# An antibody Fv against a RelE/ParE family toxin

A proline stands where a short strand gives way to a helix on this target, a bacterial RelE/ParE family toxin from a type II toxin-antitoxin system. Lysines, arginines and hydrophobic side chains make up much of the surrounding site. Every structure here, and every verdict on binding, comes from computation rather than measurement.

Target sequence: MYEIKIKPSALKEFKKLSDDIKGQIRSKVEQLREEPRHSGVSKLTGRNDVYRMRAGIYGVLFQVDDDEHIVRILSVRKRNKAYK

Starting Fv: VH: QVQLKQSGPGLVQPSQSLSITCTVSGFSSSNSDVHWVRQSPGKGLEWLGVILSGGFTFYNTPFTSRLSINKDNSKSQVFFKMNSLQSNDTAIYYCARDGVEDVWALAYWGQGTLVTVSA VL: DILLTQSPVILSVSPGERVSFSCRASQSVNNYFHWYQQRTNGSPRLLIKYATQSVSGIPSRFSGSGSGTDFTLSINSVESEDIADYYCQQVYDIPFTFGAGTKLELK

The prefixes H: and L: mark the binder's heavy and light chains, and unprefixed residues belong to the target. Numbering runs sequentially along each chain, without an antibody numbering scheme. Each mutant is made from and compared with the template, meaning the best design so far.

## The heavy-chain loops and Pro8

Q: What happens on changing H:serine 53 to threonine and H:phenylalanine 56 to valine?

A: Predicted binding is greatly reduced. In the template's CDR-H2, H:Ser53 hydrogen-bonds to Lys22, while H:Phe56 rests against Arg26, Val29 and Glu30. The mutant cannot be placed reliably on the target. Valine may be too short, or threonine's extra methyl may crowd the loop, but the two effects cannot be separated.

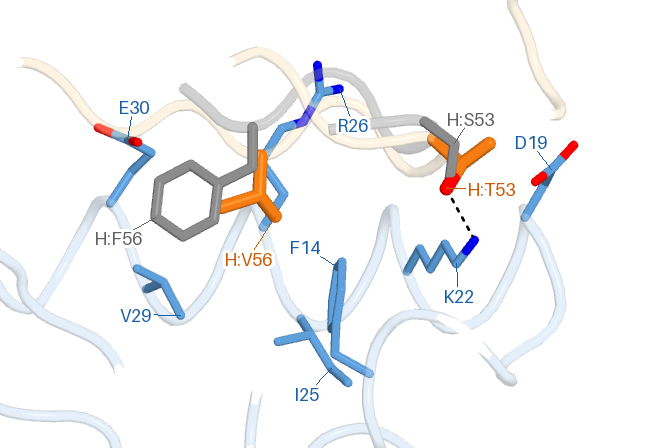
H:serine 53 to threonine and H:phenylalanine 56 to valine near Lys22, Arg26, Val29 and Glu30, with old side chains gray, new ones orange and target residues blue. Throughout, dashed lines are the polar contacts of just the one model drawn; the text follows the consensus of the predictions, so the two can differ.

Q: How does changing H:glutamate 101 to aspartate affect the design?

A: It ranks about the same, so the template stays. This CDR-H3 residue grazes Lys12 before the change and Lys15 after it. Neither acid forms a steady salt bridge, which may be why length matters little.

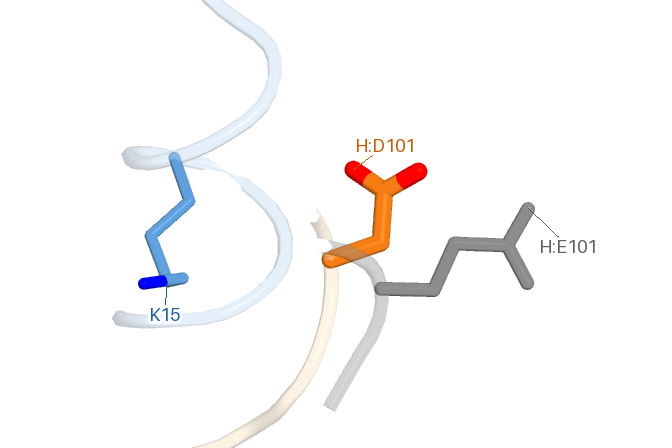
H:glutamate 101 to aspartate, beside Lys15.

Q: What about H:phenylalanine 56 to tyrosine together with L:tyrosine 32 to histidine?

A: The calculation strongly disfavors the pair. H:Phe56 lies on the helix carrying Val29, and L:Tyr32 of CDR-L1 covers Pro8, but the mutant has no dependable binding geometry. Both changes add polarity at packing contacts, and either could be responsible.

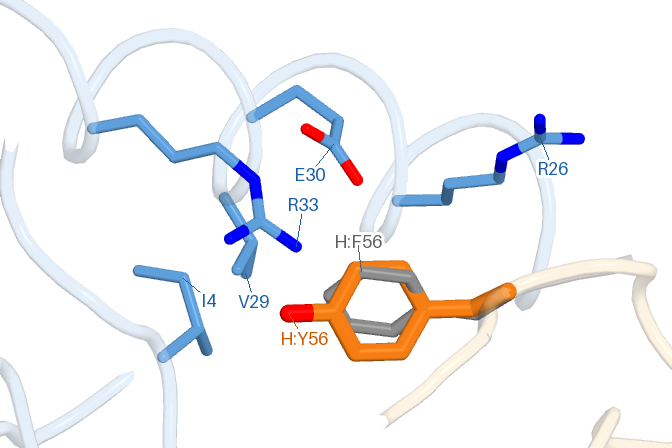
H:phenylalanine 56 to tyrosine, overlaid on the template's pose near Ile4, Arg26, Val29, Glu30 and Arg33.

Q: What follows from changing L:tyrosine 32 to glycine?

A: The result is a large predicted loss, and the starting design remains the template. Aromatic rings stack well against proline, whereas glycine leaves no side chain to cover Pro8. The modelled complex becomes uncertain, suggesting that this contact helps position the Fv.

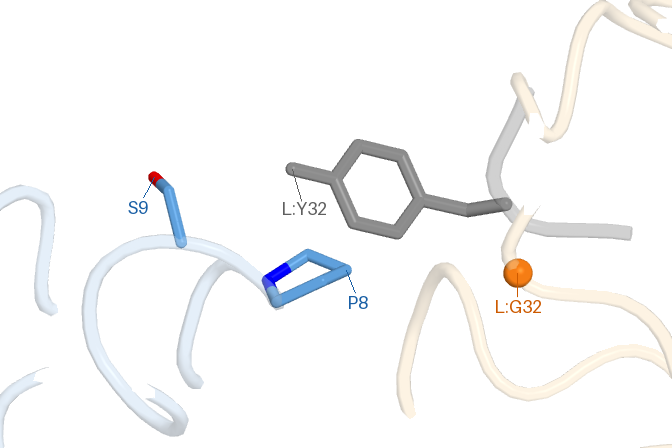
L:tyrosine 32 to glycine, near Pro8 and Ser9.

## The strand and its neighboring helices

Q: How does the design respond to changing L:isoleucine 94 to glutamine?

A: The mutant is far superior by the score and becomes the template. L:Ile94 in CDR-L3 makes a backbone hydrogen bond to Lys5. Glutamine keeps it, packs against Lys5 and also hydrogen-bonds to the backbone of Ile6. An exposed strand offers polar groups that an amide can satisfy and isoleucine's side chain cannot, which probably explains the gain.

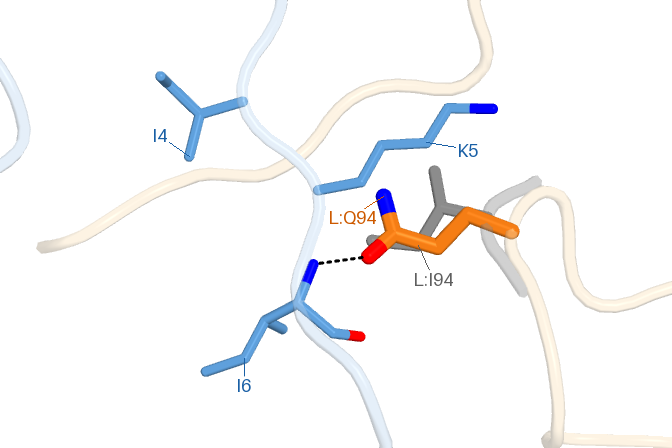
L:isoleucine 94 to glutamine, alongside Ile4, Lys5 and Ile6.

Q: What is the effect of changing H:phenylalanine 56 to leucine?

A: Predicted binding is improved, and leucine is carried forward. In the current template, the ring touches Ile4, Arg26 and Val29, and leucine retains only Arg26 and Val29. Elsewhere, the H:Thr57 backbone gains a hydrogen bond to Arg33, and L:Tyr32 both packs on and hydrogen-bonds to Lys12, although H:Val103 leaves Pro8. A smaller hydrophobe with more reach than valine may let the whole Fv settle more comfortably.

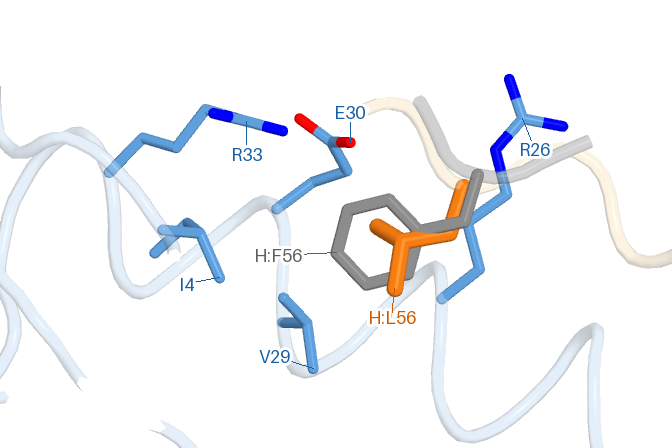
H:phenylalanine 56 to leucine, among Ile4, Arg26, Val29, Glu30 and Arg33.

Q: How do H:phenylalanine 58 to isoleucine and L:tyrosine 92 to leucine fare together?

A: They give a predicted gain, and both enter the template. H:Phe58 lies along Ile4, Lys5 and Ile6, whereas isoleucine only brushes Ile4 and Ile6. In CDR-L3, leucine packs against Pro8, which tyrosine scarcely reached. L:Gln94 also gains a hydrogen bond to the Ile4 backbone. Closer packing on the proline or more room beside the strand could account for the result, but neither change is tested alone.

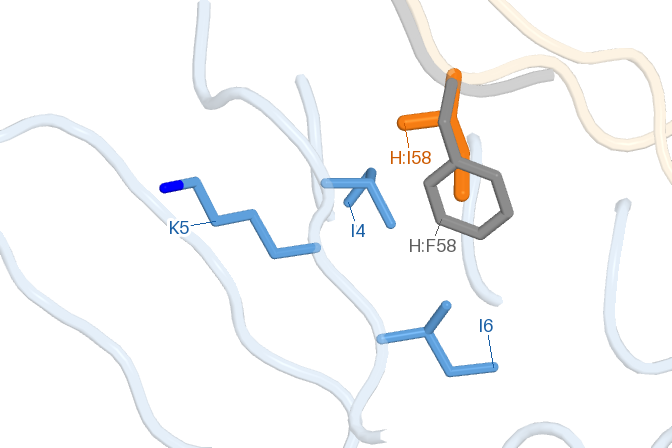
H:phenylalanine 58 to isoleucine, next to Ile4, Lys5 and Ile6.

## CDR-H1, CDR-H3 and CDR-L1

Q: What does changing H:asparagine 31 to glycine do?

A: Predicted binding is essentially unchanged, and the template is kept. In CDR-H1, asparagine skims Asp19 and Lys22, while glycine skims Lys15 and Lys22. The amide apparently contributes little.

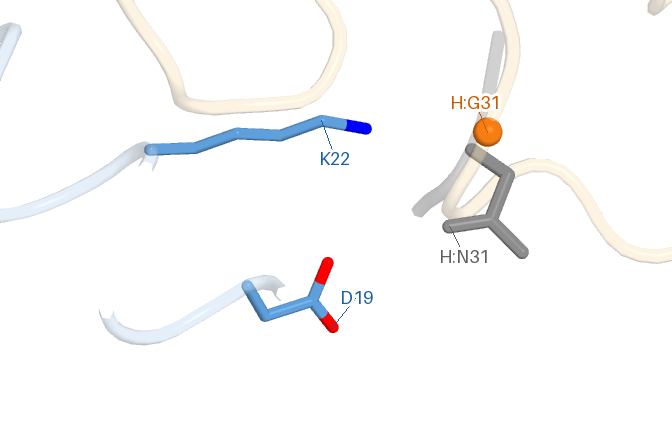
H:asparagine 31 to glycine, near Asp19 and Lys22.

Q: And H:valine 100 to proline?

A: The calculation shows no real preference, so valine stays. Both residues make only glancing contact with Lys15. CDR-H3 seems to accommodate proline's restricted backbone without profiting from it.

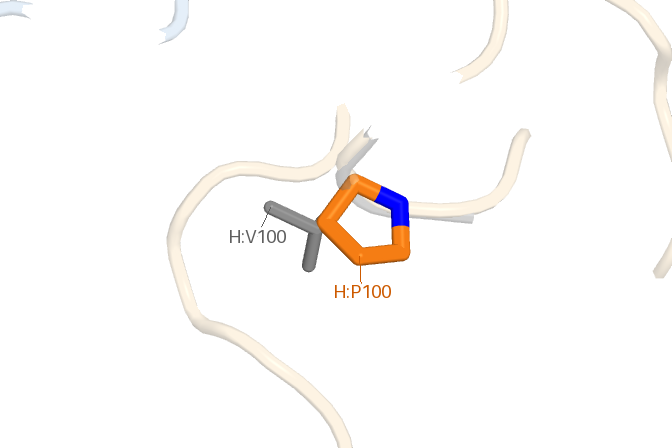
H:valine 100 to proline, with no target residue close enough to be drawn.

Q: Where does the mutant with H:tryptophan 104 to phenylalanine rank?

A: It is about level with the template and is not adopted. Tryptophan spans Ile6 and Leu11, while the smaller ring packs only on Leu11. Covering Leu11 may be the more important job, and either aromatic can do it.

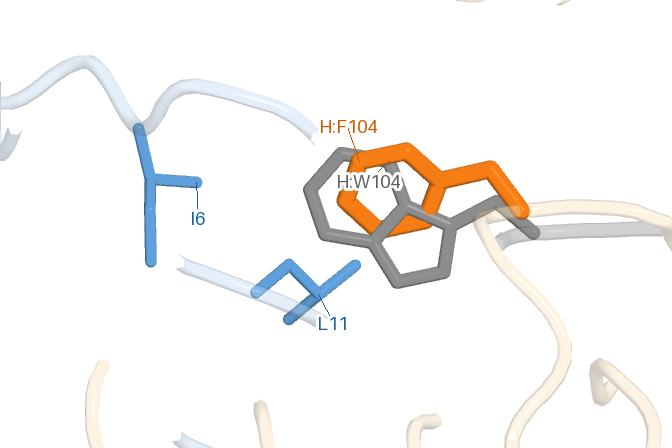
H:tryptophan 104 to phenylalanine, beside Ile6 and Leu11.

Q: What comes of changing L:phenylalanine 33 to leucine?

A: There is no clear predicted gain or loss, and phenylalanine remains. Neither side chain makes lasting contact with the target. A framework hydrogen bond from H:Thr64 to Glu3 disappears at no evident cost.

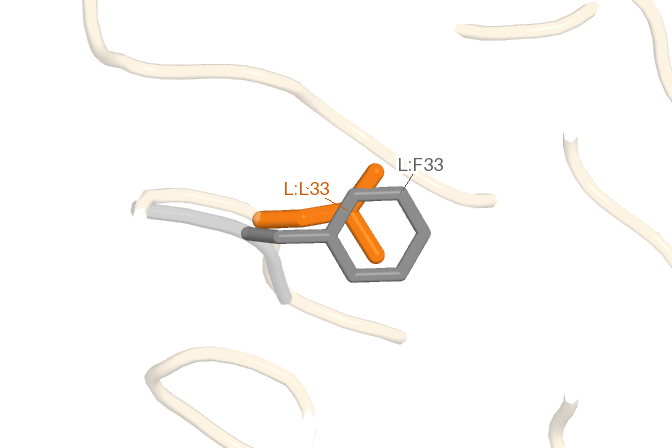
L:phenylalanine 33 to leucine, with no target residue near enough to be shown.

Q: What if H:asparagine 31 to glycine is combined with L:asparagine 30 to tyrosine?

A: The pair scores much like the template, which stays in place. Position H:31 loses its faint contact with Asp19 and Lys22, and L:30 has no steady hold on the target with either side chain. The added ring evidently finds nothing to pack against.

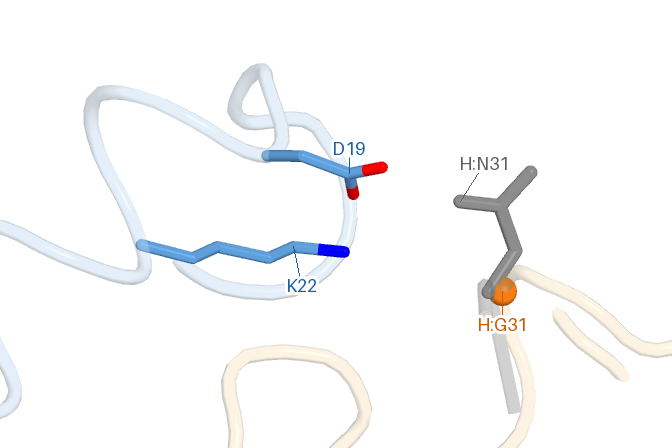
H:asparagine 31 to glycine in the double mutant, with Asp19 and Lys22.

Q: What is the result of changing H:aspartate 33 to serine?

A: Predicted binding holds roughly steady, and aspartate is retained. Its salt bridge to Lys15 vanishes, since serine makes no stable target contact, but the H:Gly99 backbone picks up a hydrogen bond to that lysine. With H:Asp98 also available, Lys15 probably has enough partners.

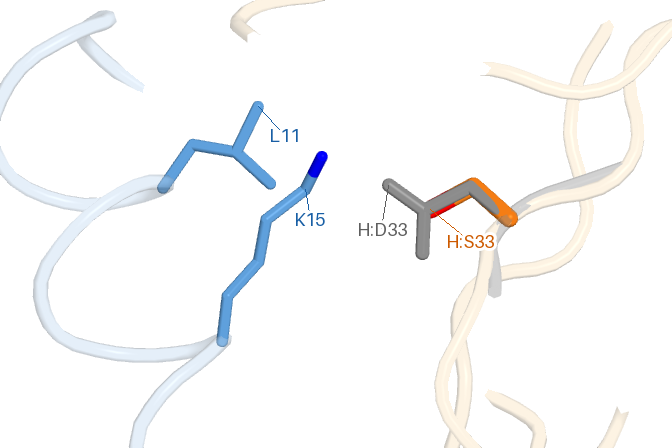
H:aspartate 33 to serine, near Leu11 and Lys15.

## The tip of CDR-H2

Q: How does changing H:glycine 54 to isoleucine turn out?

A: The ranking hardly moves, so glycine stays. Glycine lightly touches Lys22, Gly23 and Arg26, whereas isoleucine packs against Phe14, Lys22 and Arg26. H:Leu56 reaches Glu30, and hydrogen bonds form from H:Asn31 to Lys22 and from the H:Gly99 backbone to Lys15. However, H:Asp33 loses its salt bridge to Lys15, H:Leu52 leaves Leu11, and H:Ser53 releases Lys22. The gains and losses appear to cancel.

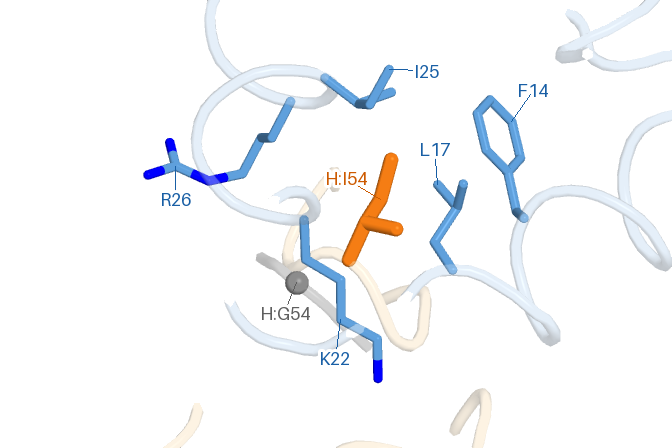
H:glycine 54 to isoleucine, among Phe14, Lys22 and Arg26.

Q: What happens with H:glycine 55 to aspartate plus L:tyrosine 32 to glutamate?

A: This mutant is inferior by the score and is set aside. Where glycine grazed Arg26, aspartate makes a backbone hydrogen bond to it, and H:Asn31 gains a hydrogen bond to Lys22. Glutamate still packs on Pro8 but lacks tyrosine's hydrogen bond to Lys12, and L:Gln94 loses its bond to the Ile4 backbone. Neither acid forms a salt bridge despite the basic residues nearby. The loss cannot be assigned to one change.

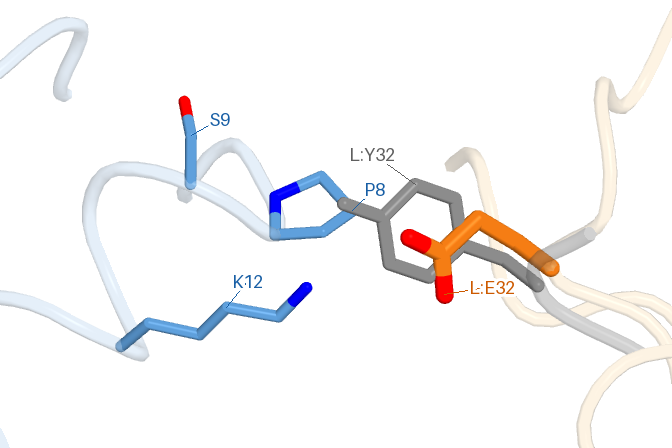
L:tyrosine 32 to glutamate, near Pro8, Ser9 and Lys12.

Q: What about changing H:glycine 54 to tyrosine?

A: It ranks worse, leaving the template as it is. The ring replaces glycine's light contacts with packing on Asp19, Lys22 and Gly23, and H:Ile58 closes on Ile6. Meanwhile, H:Leu52 leaves Phe14 and L:Gln94 loses its bond to the Ile4 backbone. Since isoleucine is tolerated here, the problem may be the larger ring shifting the Fv without reaching Phe14 itself.

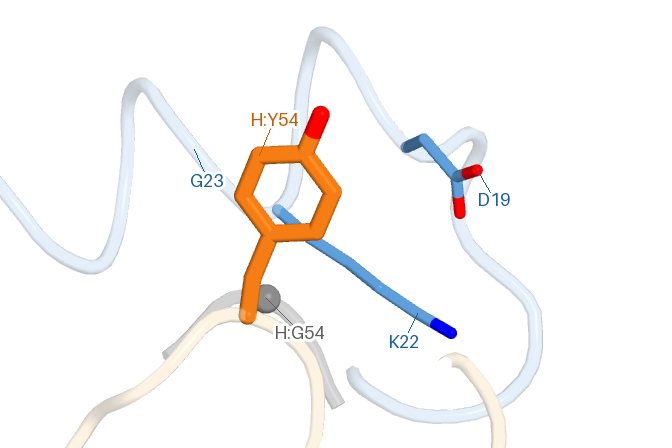
H:glycine 54 to tyrosine, against Asp19, Lys22 and Gly23.

## The interface as a whole

The best design carries L:Gln94, H:Leu56, H:Ile58 and L:Leu92. It ranks far better than the starting Fv, and its interface is predicted with confidence.

Final Fv: VH: QVQLKQSGPGLVQPSQSLSITCTVSGFSSSNSDVHWVRQSPGKGLEWLGVILSGGLTIYNTPFTSRLSINKDNSKSQVFFKMNSLQSNDTAIYYCARDGVEDVWALAYWGQGTLVTVSA VL: DILLTQSPVILSVSPGERVSFSCRASQSVNNYFHWYQQRTNGSPRLLIKYATQSVSGIPSRFSGSGSGTDFTLSINSVESEDIADYYCQQVLDQPFTFGAGTKLELK

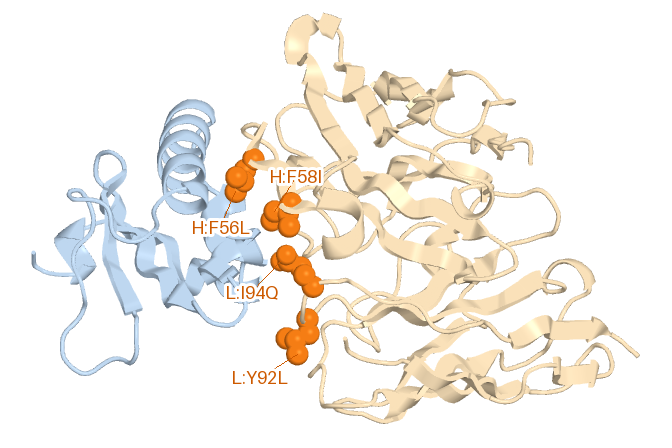
The final complex, with the target pale blue, the binder pale orange and the side chains that differ from the start as orange spheres.

Along the strand from Ile4 to Ile6, the predictions favor a hydrogen-bonding side chain, with glutamine at L:94 giving the largest gain. Around Pro8 they favor tyrosine at L:32, which also bonds to Lys12, and leucine at L:92, the latter tested only alongside isoleucine at H:58. Leucine at H:56 suits Arg26 and Val29, while H:Leu52 and an aromatic at H:104 cover the hydrophobic patch around Leu11 and Phe14.

Polar contacts complete the modelled interface: H:Asp33 and H:Asp98 with Lys15, L:Asp93 with Arg72, H:Ser53 with Lys22, and H:Thr61 with Glu3. Of these, H:Asp33 appears replaceable. The changes tried at H:31, H:100, H:101, L:30 and L:33 make little difference.

The predictions argue against stripping the side chain from L:32 or putting tyrosine at H:54. Valine or tyrosine at H:56, threonine at H:53, aspartate at H:55, and histidine or glutamate at L:32 also warrant caution, though each is disfavored only as part of a pair.